The target is a methylated-DNA--[protein]-cysteine S-methyltransferase from Flavobacteriales, possibly one domain of the full protein. Enzymes of this family repair alkylated DNA by transferring the alkyl group to one of their own cysteines.

Target sequence: MEKALYKSPLGWIEICTSTNGVTHIHFIDAPSNPPKKTSPFLDLVVQQLDNYFIQQSKTFSFPLDPSGTDFQLEVWRMLHQIPHGTTLPYLKIAQKFGDIKKVRAIASAIAKNPILIAIPCHRVIGSDRSLVGYSGGLERKRKLLELEGFPKQNSLF

The binder is a 63-residue minibinder in which two helices contact the target.

Starting design: MNLLLRMLMKLIEQLMKYMKMYMKSKKSGGDNEEAIKEMKQLMEQIIMVMKIMMEQKKEEEEQ

A model of the two together, with the target as the first chain:
């Protein structure tokens, strides 16, 4: 298990890996003593994240190794298919799953996404276009969507 | 090495996807600038991963 820290435009990001791929990408508070050593794989992951934030690339190619139930893994695989610059409502995900009665369970699985950005849970929004939730915070969700080409939602006049 | 090889294979898969999109967009007269930008970035990433893998293989052979 190895870790890297990356200072993104939206705050510090911690990246964790196993021998099988990236296991976690999440936002953290600013570290007091950031590590100076990484691996060649982690350096490439950080570079792809940086390319995403500077809008040089829309895709990620590093292997993912999330842990979860079979249901969670299936939901996260569906999220992985949502293209950069598009969004889907939670209900639409449930329809693609073949069972609209599972929308609450699907929303719970989305909220437990361990690999932010690369598994694009920020691209799932409410039917009314509200942001609903994001483990990195709603302000970060809003900024990720803006970076991908969407106008600000729920603005106050 | 295994992670780097899997990353390389994924990069190649993604490059082939954008090449297909480029050919379809060319036929319909659509905007190709996004596909070209993505293909260029993917090629640069492929070259970088390959250089890292070659350097690791050379170090293993010198051990």
């Amino acid at each position: 298990m190895e870790k890297a820290l990356y200072k993104s435009p939206l705050g510090w990001i911690e990246i964790c890996t196993s021998t099988n791929g990236v296991t976690h990408i999440h936002f953290i508070d600013a570290p007091s003593n950031p590590p100076k050593k990484t691996s060649p794989f982690l350096d490439l992951v950080v570079q792809q994240l940086d390319n995403y934030f500077i809008q040089q690339s829309k895709t990620f190619s590093f292997p993912l190794d999330p842990s979860g139930t079979d249901f969670q893994l299936e939901v996260w695989r569906m999220l992985h298919q949502i293209p950069h610059g598009t969004t889907l409502p939670y209900l639409k995900i449930a329809q693609k799953f073949g069972d609209i009665k599972k929308v609450r369970a699907i929303a719970s699985a989305i909220a437990k996404n361990p690999i932010l950005i690369a598994i694009p849970c920020h691209r799932v929004i409410g039917s009314d276009r509200s942001l609903v939730g994001y483990s990195g915070g709603l302000e970060r969700k809003r900024k990720l969507l803006e970076l991908e080409g969407f106008p600000k939602q729920n603005s106050l006049f | 090495m295994n992670l780097l090889l899997r990353m390389l294979m994924k990069l190649i898969e993604q490059l082939m996807k954008y090449m297909k999109m480029y050919m379809k967009s060319k036929k319909s007269g659509g905007d190709n600038e996004e596909a070209i930008k993505e293909m260029k970035q993917l090629m640069e990433q492929i070259i970088m991963v390959m250089k890292i893998m070659m350097e690791q293989k050379k170090e293993e052979e010198e051990q």

The site combines a greasy patch with a polar rim. On the target, Pro40, Phe41, Leu44, Gln48 and Asn51 lie in helices, Ser18 and Gly21 in strands, and Thr19, Asn20 and the stretch from Gln55 to Pro63 in loops. In the starting design, binder helix 1 sets Leu3, Leu4 and Met7 against Phe41 and its neighbours, while Arg6 and Gln14 hydrogen-bond to the backbone of target Asn20 and Phe60. Helix 2 brings Glu34 and Glu38 to target Lys58, and Met48, Val49 and Ile52 to Leu44.

The effect of every change is inferred from how a structure prediction model scores the interface, so structures and outcomes alike are computed, not measured. Whether any of these designs really binds is unknown.

Step 1: M7P and Q41E

One change falls in the middle of the helix 1 contact surface, the other on helix 2. Predicted binding is greatly reduced, and the starting design remains the current lead. Met7 had touched Phe41, Leu44, Gln48, Ser61 and Phe62, and Gln41 had touched target Gln56. The model no longer places the binder with confidence, so the new contacts can't be read. Proline is a poor fit inside a helix, which probably contributes, but the pair isn't separated.

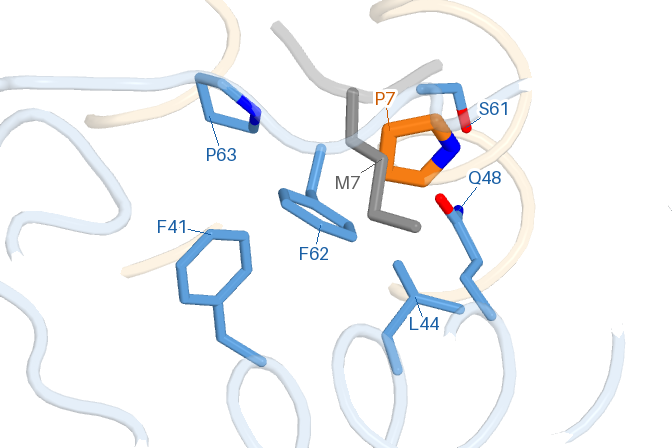
M7P beside target residues Phe41, Leu44, Gln48, Ser61, Phe62 and Pro63, with the old side chain gray, the new one orange and the target blue. The close-ups each come from a single predicted structure, whose polar contacts are dashed; the text counts only contacts that most of the models share.

Step 2: E38Q

This single change on helix 2 swaps a charged side chain for a neutral one of similar size. The modelled interface improves, and E38Q is carried forward. Glu38 had only packed against target Lys58; Gln38 keeps that contact and adds a hydrogen bond to the lysine's backbone. Nearby, binder Gln14 also gains a hydrogen bond to Thr59. An amide seems to suit this exposed loop backbone better than a second acid beside Glu34.

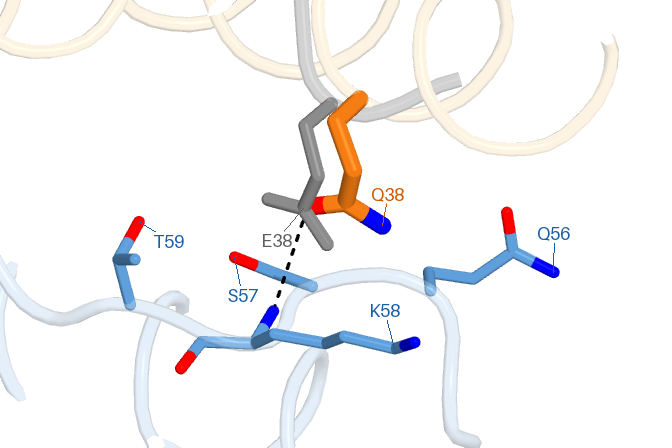
E38Q beside target residues Gln56, Ser57, Lys58 and Thr59.

Step 3: E34D and Q45E

Both changes are on helix 2: one shortens an acid, the other turns an amide into an acid. Predicted binding is improved, and both become part of the current lead. Asp34 keeps the salt bridge to target Lys58, though it packs less against it. Glu45 exchanges a hydrogen bond to target Gln48 for one to Asn51. The charge match at Lys58 survives the shortening, but how the gain divides between the two changes is unknown.

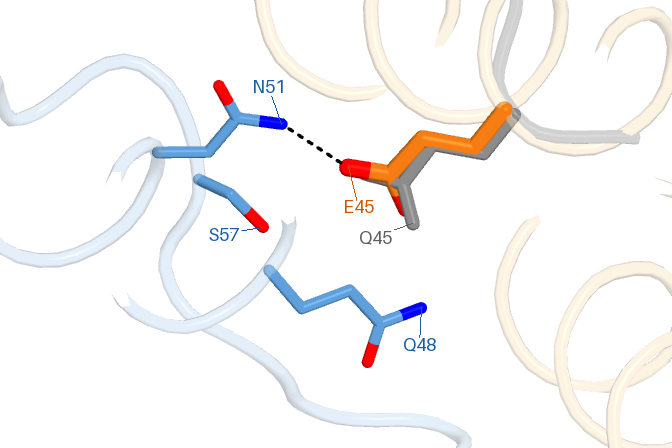
Q45E beside target residues Gln48, Asn51 and Ser57.

Step 4: K10N

Position 10 sits on helix 1, facing target Ser61. Here a long, charged side chain gives way to a short, polar one. Predicted binding is unchanged, so Lys10 stays. Asn10 still packs against Ser61 and adds a hydrogen bond to its backbone, yet the extra bond brings no predicted benefit. Perhaps it only offsets what is lost with the longer lysine.

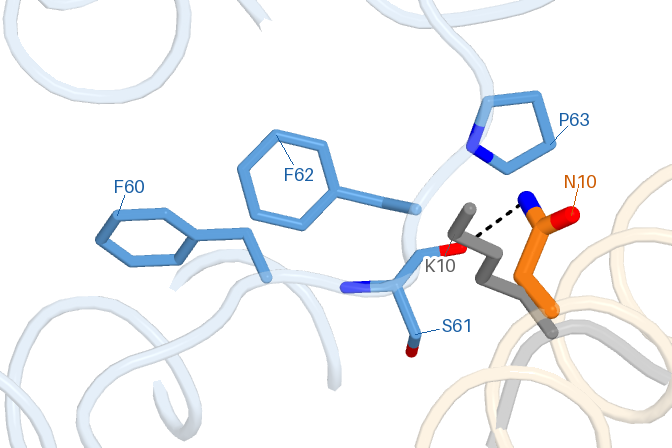
K10N beside target residues Phe60, Ser61, Phe62 and Pro63.

Step 5: L8F, Q14N and Q56E

Two changes are on helix 1 and one is near the end of helix 2. Together they leave predicted binding unchanged, and none is kept. Position 8 has no steady contact before or after, and binder position 56 only grazes target Pro40 either way. Asn14 loses the side-chain hydrogen bond to Thr59 but keeps its packing there and its bond to the Phe60 backbone. That retained bond may be why the shorter amide is tolerated.

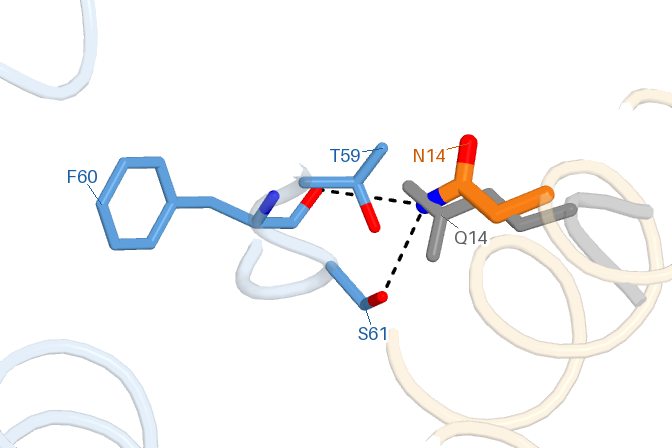
Q14N beside target residues Thr59, Phe60 and Ser61.

Step 6: L4V, D34S and Q38L

The first change trims a hydrophobic side chain on helix 1; the other two remove a charge and an amide from helix 2. Predicted binding drops sharply, and the current lead stands. Before the changes, Leu4 packs on target Phe41, Asp34 pairs with Lys58, and Gln38 hydrogen-bonds to the backbone of target Gln56 and Lys58. Afterwards the model settles on no reliable placement. Serine can't form the salt bridge, nor can leucine's side chain hydrogen-bond, which plausibly hurts, though the three effects remain tangled.

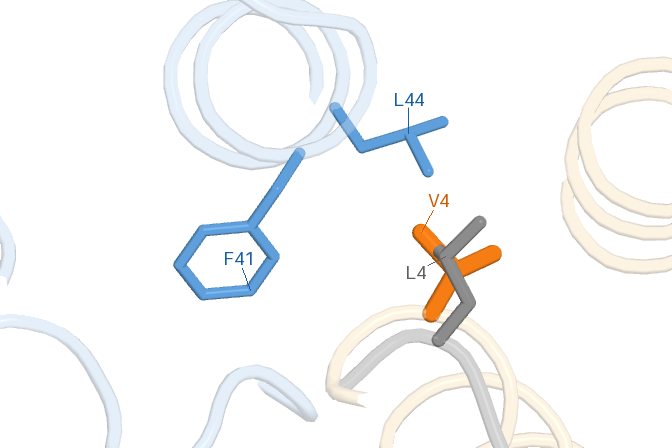
L4V beside target residues Phe41 and Leu44.

Step 7: L3A, Q38E and E45L

This set shortens a hydrophobic residue on helix 1, restores the original acid at position 38 and puts a greasy side chain at position 45. The modelled interface deteriorates badly, and nothing is carried forward. Leu3 had covered target Thr19, Asn20, Phe41 and Pro63, while Glu45 had hydrogen-bonded to Asn51. The new pose is too uncertain to interpret. Alanine offers far less surface than leucine, a likely part of the loss, but no single change can be blamed.

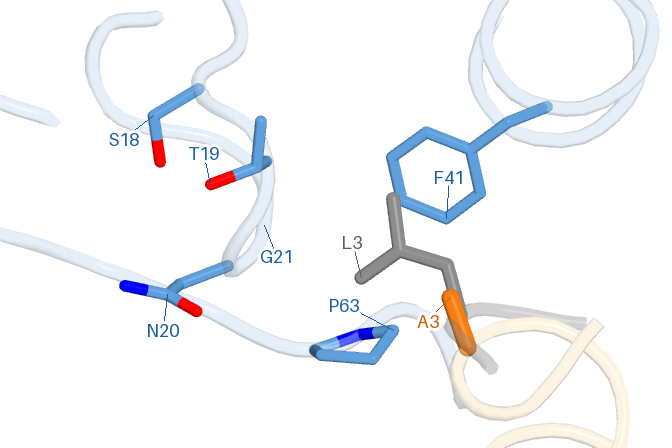
L3A, laid onto the earlier design's pose, beside target residues Ser18, Thr19, Asn20, Gly21, Phe41 and Pro63.

Step 8: Y18F and M48L

One change removes a hydroxyl on helix 1; the other exchanges two hydrophobic residues on helix 2. Predicted binding holds level, and the current lead is kept. Phe18 packs on target Thr59, where Tyr18 had made only marginal contact with Lys58 and Thr59. Leu48 rests on Leu44 just as Met48 did. Both positions keep their hydrophobic character, consistent with the flat result.

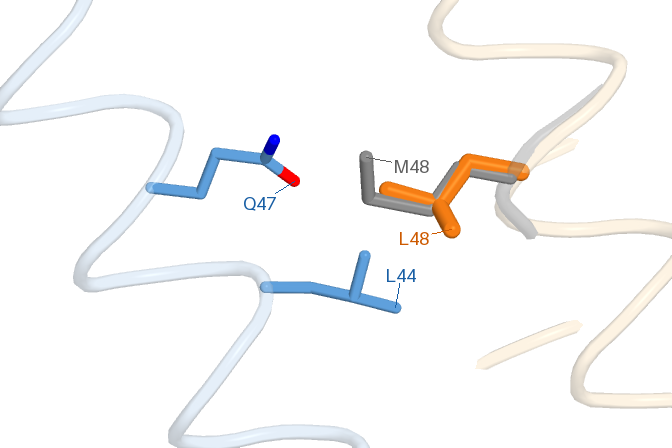
M48L beside target residues Leu44 and Gln47.

Step 9: R6Y and Q14S

Both changes are on helix 1, at residues that hydrogen-bond to the target's backbone. The pair is expected to hurt binding severely, and neither is kept. Tyr6 packs on Phe62 and Pro63 but loses Arg6's bond to the Asn20 backbone. Ser14 only grazes Thr59, losing the bonds to Thr59 and the Phe60 backbone. Met7 also gives up its contacts with Gln48 and Ser61. Serine is probably too short to replace the glutamine, though the bulky tyrosine may matter as much.

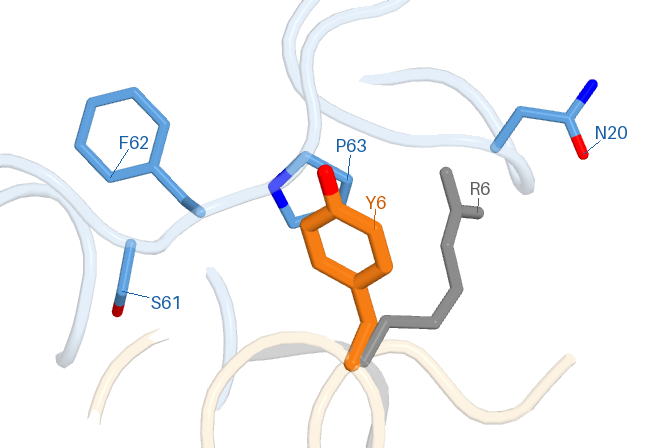
R6Y beside target residues Asn20, Ser61, Phe62 and Pro63.

Step 10: L11A, Q14N and K27M

All three changes are on helix 1: a leucine is cut back, the amide at 14 is shortened again, and a lysine away from the target becomes methionine. Predicted binding is improved, and all three join the current lead. Ala11 hardly meets Ser61, which Leu11 had packed against. Asn14 keeps its bond to the Phe60 backbone, Tyr18 now packs on Thr59, and Glu45 shifts its hydrogen bond from Asn51 to Gln48. Position 27 has no steady contact in either version. Less bulk at position 11 may let the neighbours settle, but the contacts don't show which change helps.

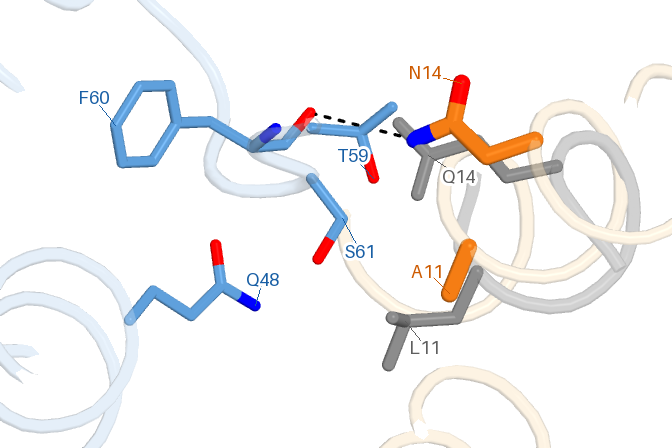
Q14N and L11A beside target residues Gln48, Thr59, Phe60 and Ser61.

Step 11: L3E, M7S and D34Y

Two hydrophobic residues on helix 1 become polar, and the acid on helix 2 becomes aromatic. Predicted binding collapses, leaving the current lead in place. Leu3 and Met7 had covered much of the greasy patch, and Asp34 had paired with Lys58. No dependable pose emerges to show what replaces them. Placing a charge and a small polar group against Phe41 and its neighbours is probably costly, as is losing the salt bridge.

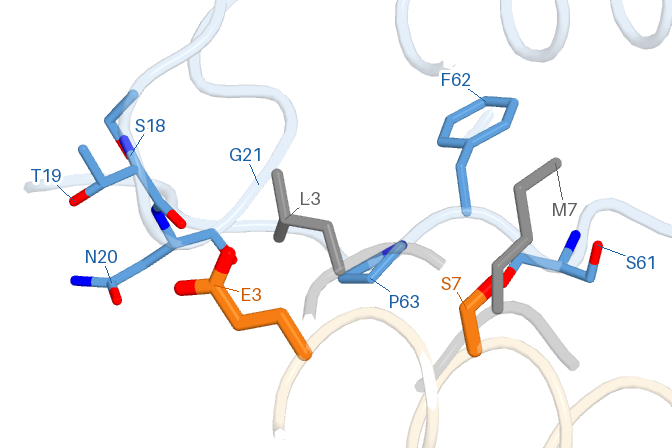
M7S and L3E, laid onto the earlier design's pose, beside target residues Ser18, Thr19, Asn20, Gly21, Ser61, Phe62 and Pro63.

Step 12: R6K

This lone change on helix 1 keeps the positive charge at position 6. Predicted binding is unchanged, and Arg6 remains. Lys6 still packs on target Pro63 but loses the hydrogen bond to the Asn20 backbone. That bond therefore seems dispensable in the model, as long as a long, flexible side chain still covers the proline.

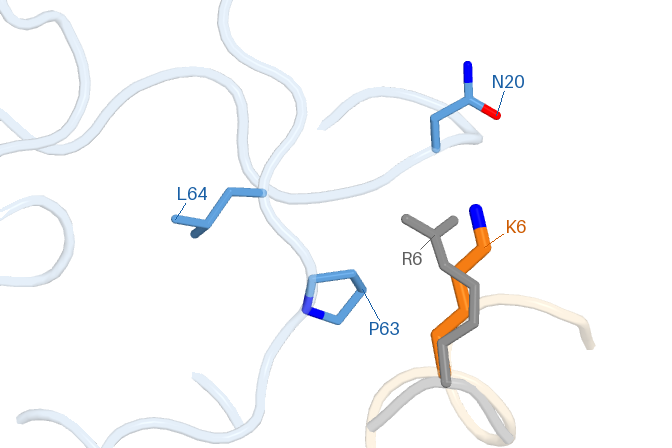
R6K beside target residues Asn20, Pro63 and Leu64.

Step 13: M48L

The helix 2 change from step 8 returns, now alone. Again the modelled interface neither gains nor loses, and Met48 stays. Leu48 packs on Leu44 as before. Glu45 loses its hydrogen bonds to Gln48 and Ser61, a loss that the flat outcome doesn't reflect and the contacts don't explain.

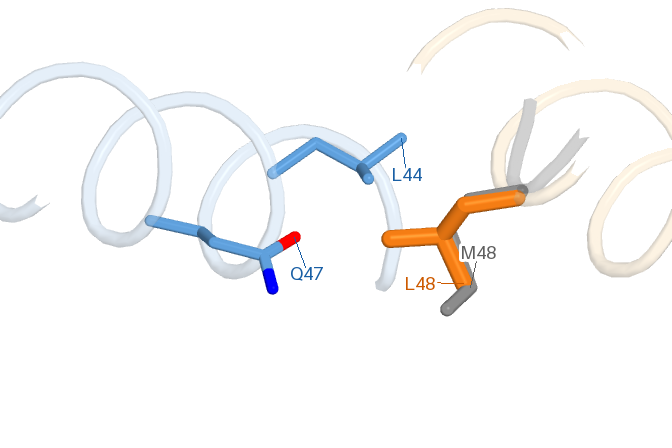
M48L beside target residues Leu44 and Gln47.

Step 14: V49I

Next to position 48, a hydrophobic side chain grows slightly. Predicted binding stays where it was, and Val49 is retained. Ile49 packs on target Leu44, which Val49 only brushes. The added contact is probably redundant, since Met48 and Ile52 already cover that leucine.

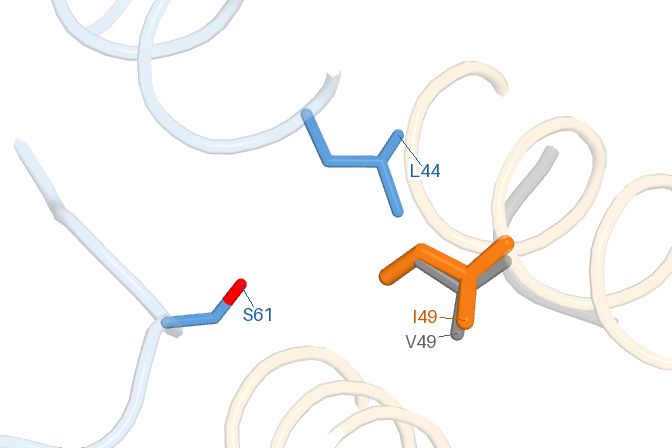
V49I beside target residues Leu44 and Ser61.

Step 15: M7Q, N14Y and K37N

Two changes alter helix 1 contacts, and the third shortens a lysine on helix 2. Predicted binding is greatly reduced, and none is adopted. Gln7 keeps Leu44, Ser61 and Phe62 but loses Phe41 and Gln48. Tyr14 packs on Thr59 and Ser61 without the bond to the Phe60 backbone. Asn37 loses all steady contact, including Lys37's bond to the Gln55 backbone. A polar side chain at position 7 likely suits the greasy patch poorly, but three losses overlap here.

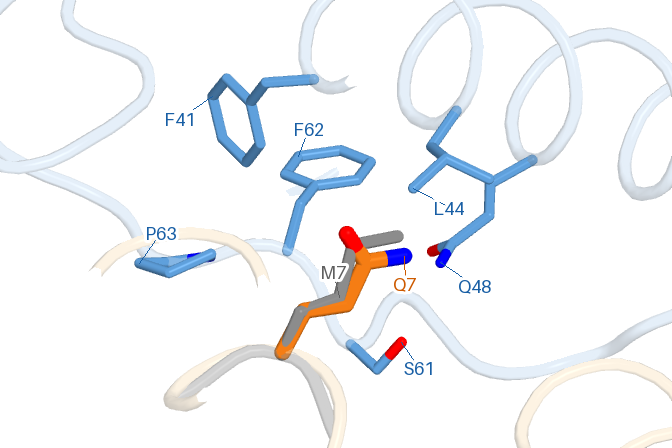
M7Q beside target residues Phe41, Leu44, Gln48, Ser61, Phe62 and Pro63.

Step 16: L3E and L4Q

Neighbouring leucines at the start of helix 1 both become polar. The modelled interface deteriorates severely, and the current lead is unchanged. Leu3 had packed on Thr19, Asn20, Phe41 and Pro63, and Leu4 on Phe41. The prediction offers no trustworthy replacement pose. Both changes take greasy surface away from Phe41, the likeliest reason for the loss.

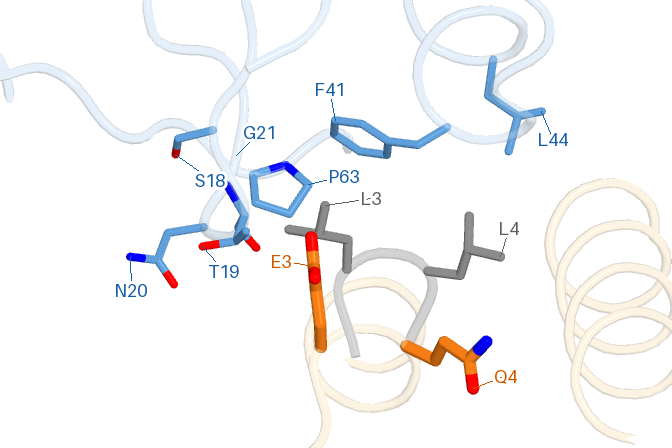
L3E and L4Q, laid onto the earlier design's pose, beside target residues Ser18, Thr19, Asn20, Gly21, Phe41, Leu44 and Pro63.

The overall best

The best design is the one reached at step 10, carrying E34D, E38Q, Q45E, L11A, Q14N and K27M. Its predicted binding is far better than the starting design's, and its modelled interface is confident.

Final design: MNLLLRMLMKAIENLMKYMKMYMKSKMSGGDNEDAIKQMKQLMEEIIMVMKIMMEQKKEEEEQ

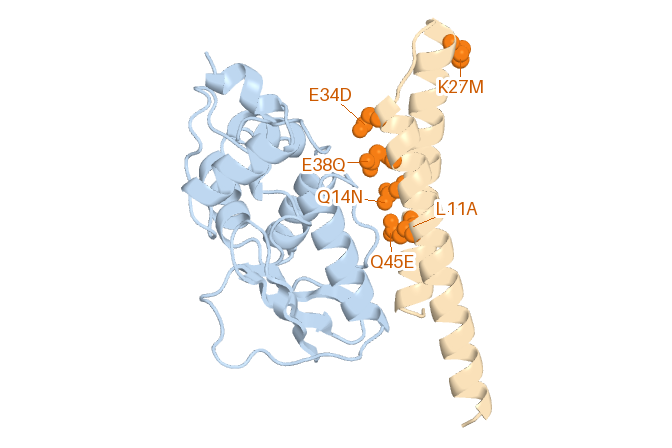
The whole final complex, with the target pale blue, the binder pale orange and the side chains that differ from the start as orange spheres.

What this target wants from a binder

The predictions favor a hydrophobic face on helix 1, with leucine at positions 3 and 4 and methionine at 7, against target Phe41, Leu44, Phe62 and Pro63. Every set that shrinks these residues or makes them polar fares far worse, though none was changed alone.

Around that patch, they favor side chains that reach the loop backbone. Glutamine at 38 is the clearest case, because it beats glutamate as a single change. Asparagine at 14 keeps its bond to Phe60 and appears in the best design, whereas the sets with serine or tyrosine there do badly. Lys37 reaches Gln55, but its one replacement came in a losing set.

Target Lys58 calls for an acid at position 34. Aspartate serves in the best design, while serine and tyrosine appear only in sets that fail. Glutamate at 45 came in with a gain, but its bonding partner shifts and its own share is unproven.

Other positions are forgiving. Arginine or lysine works at 6, lysine or asparagine at 10, methionine or leucine at 48, and valine or isoleucine at 49. What the predictions advise against is polar or shortened side chains facing Phe41, proline within helix 1, and the loss of the acid facing Lys58.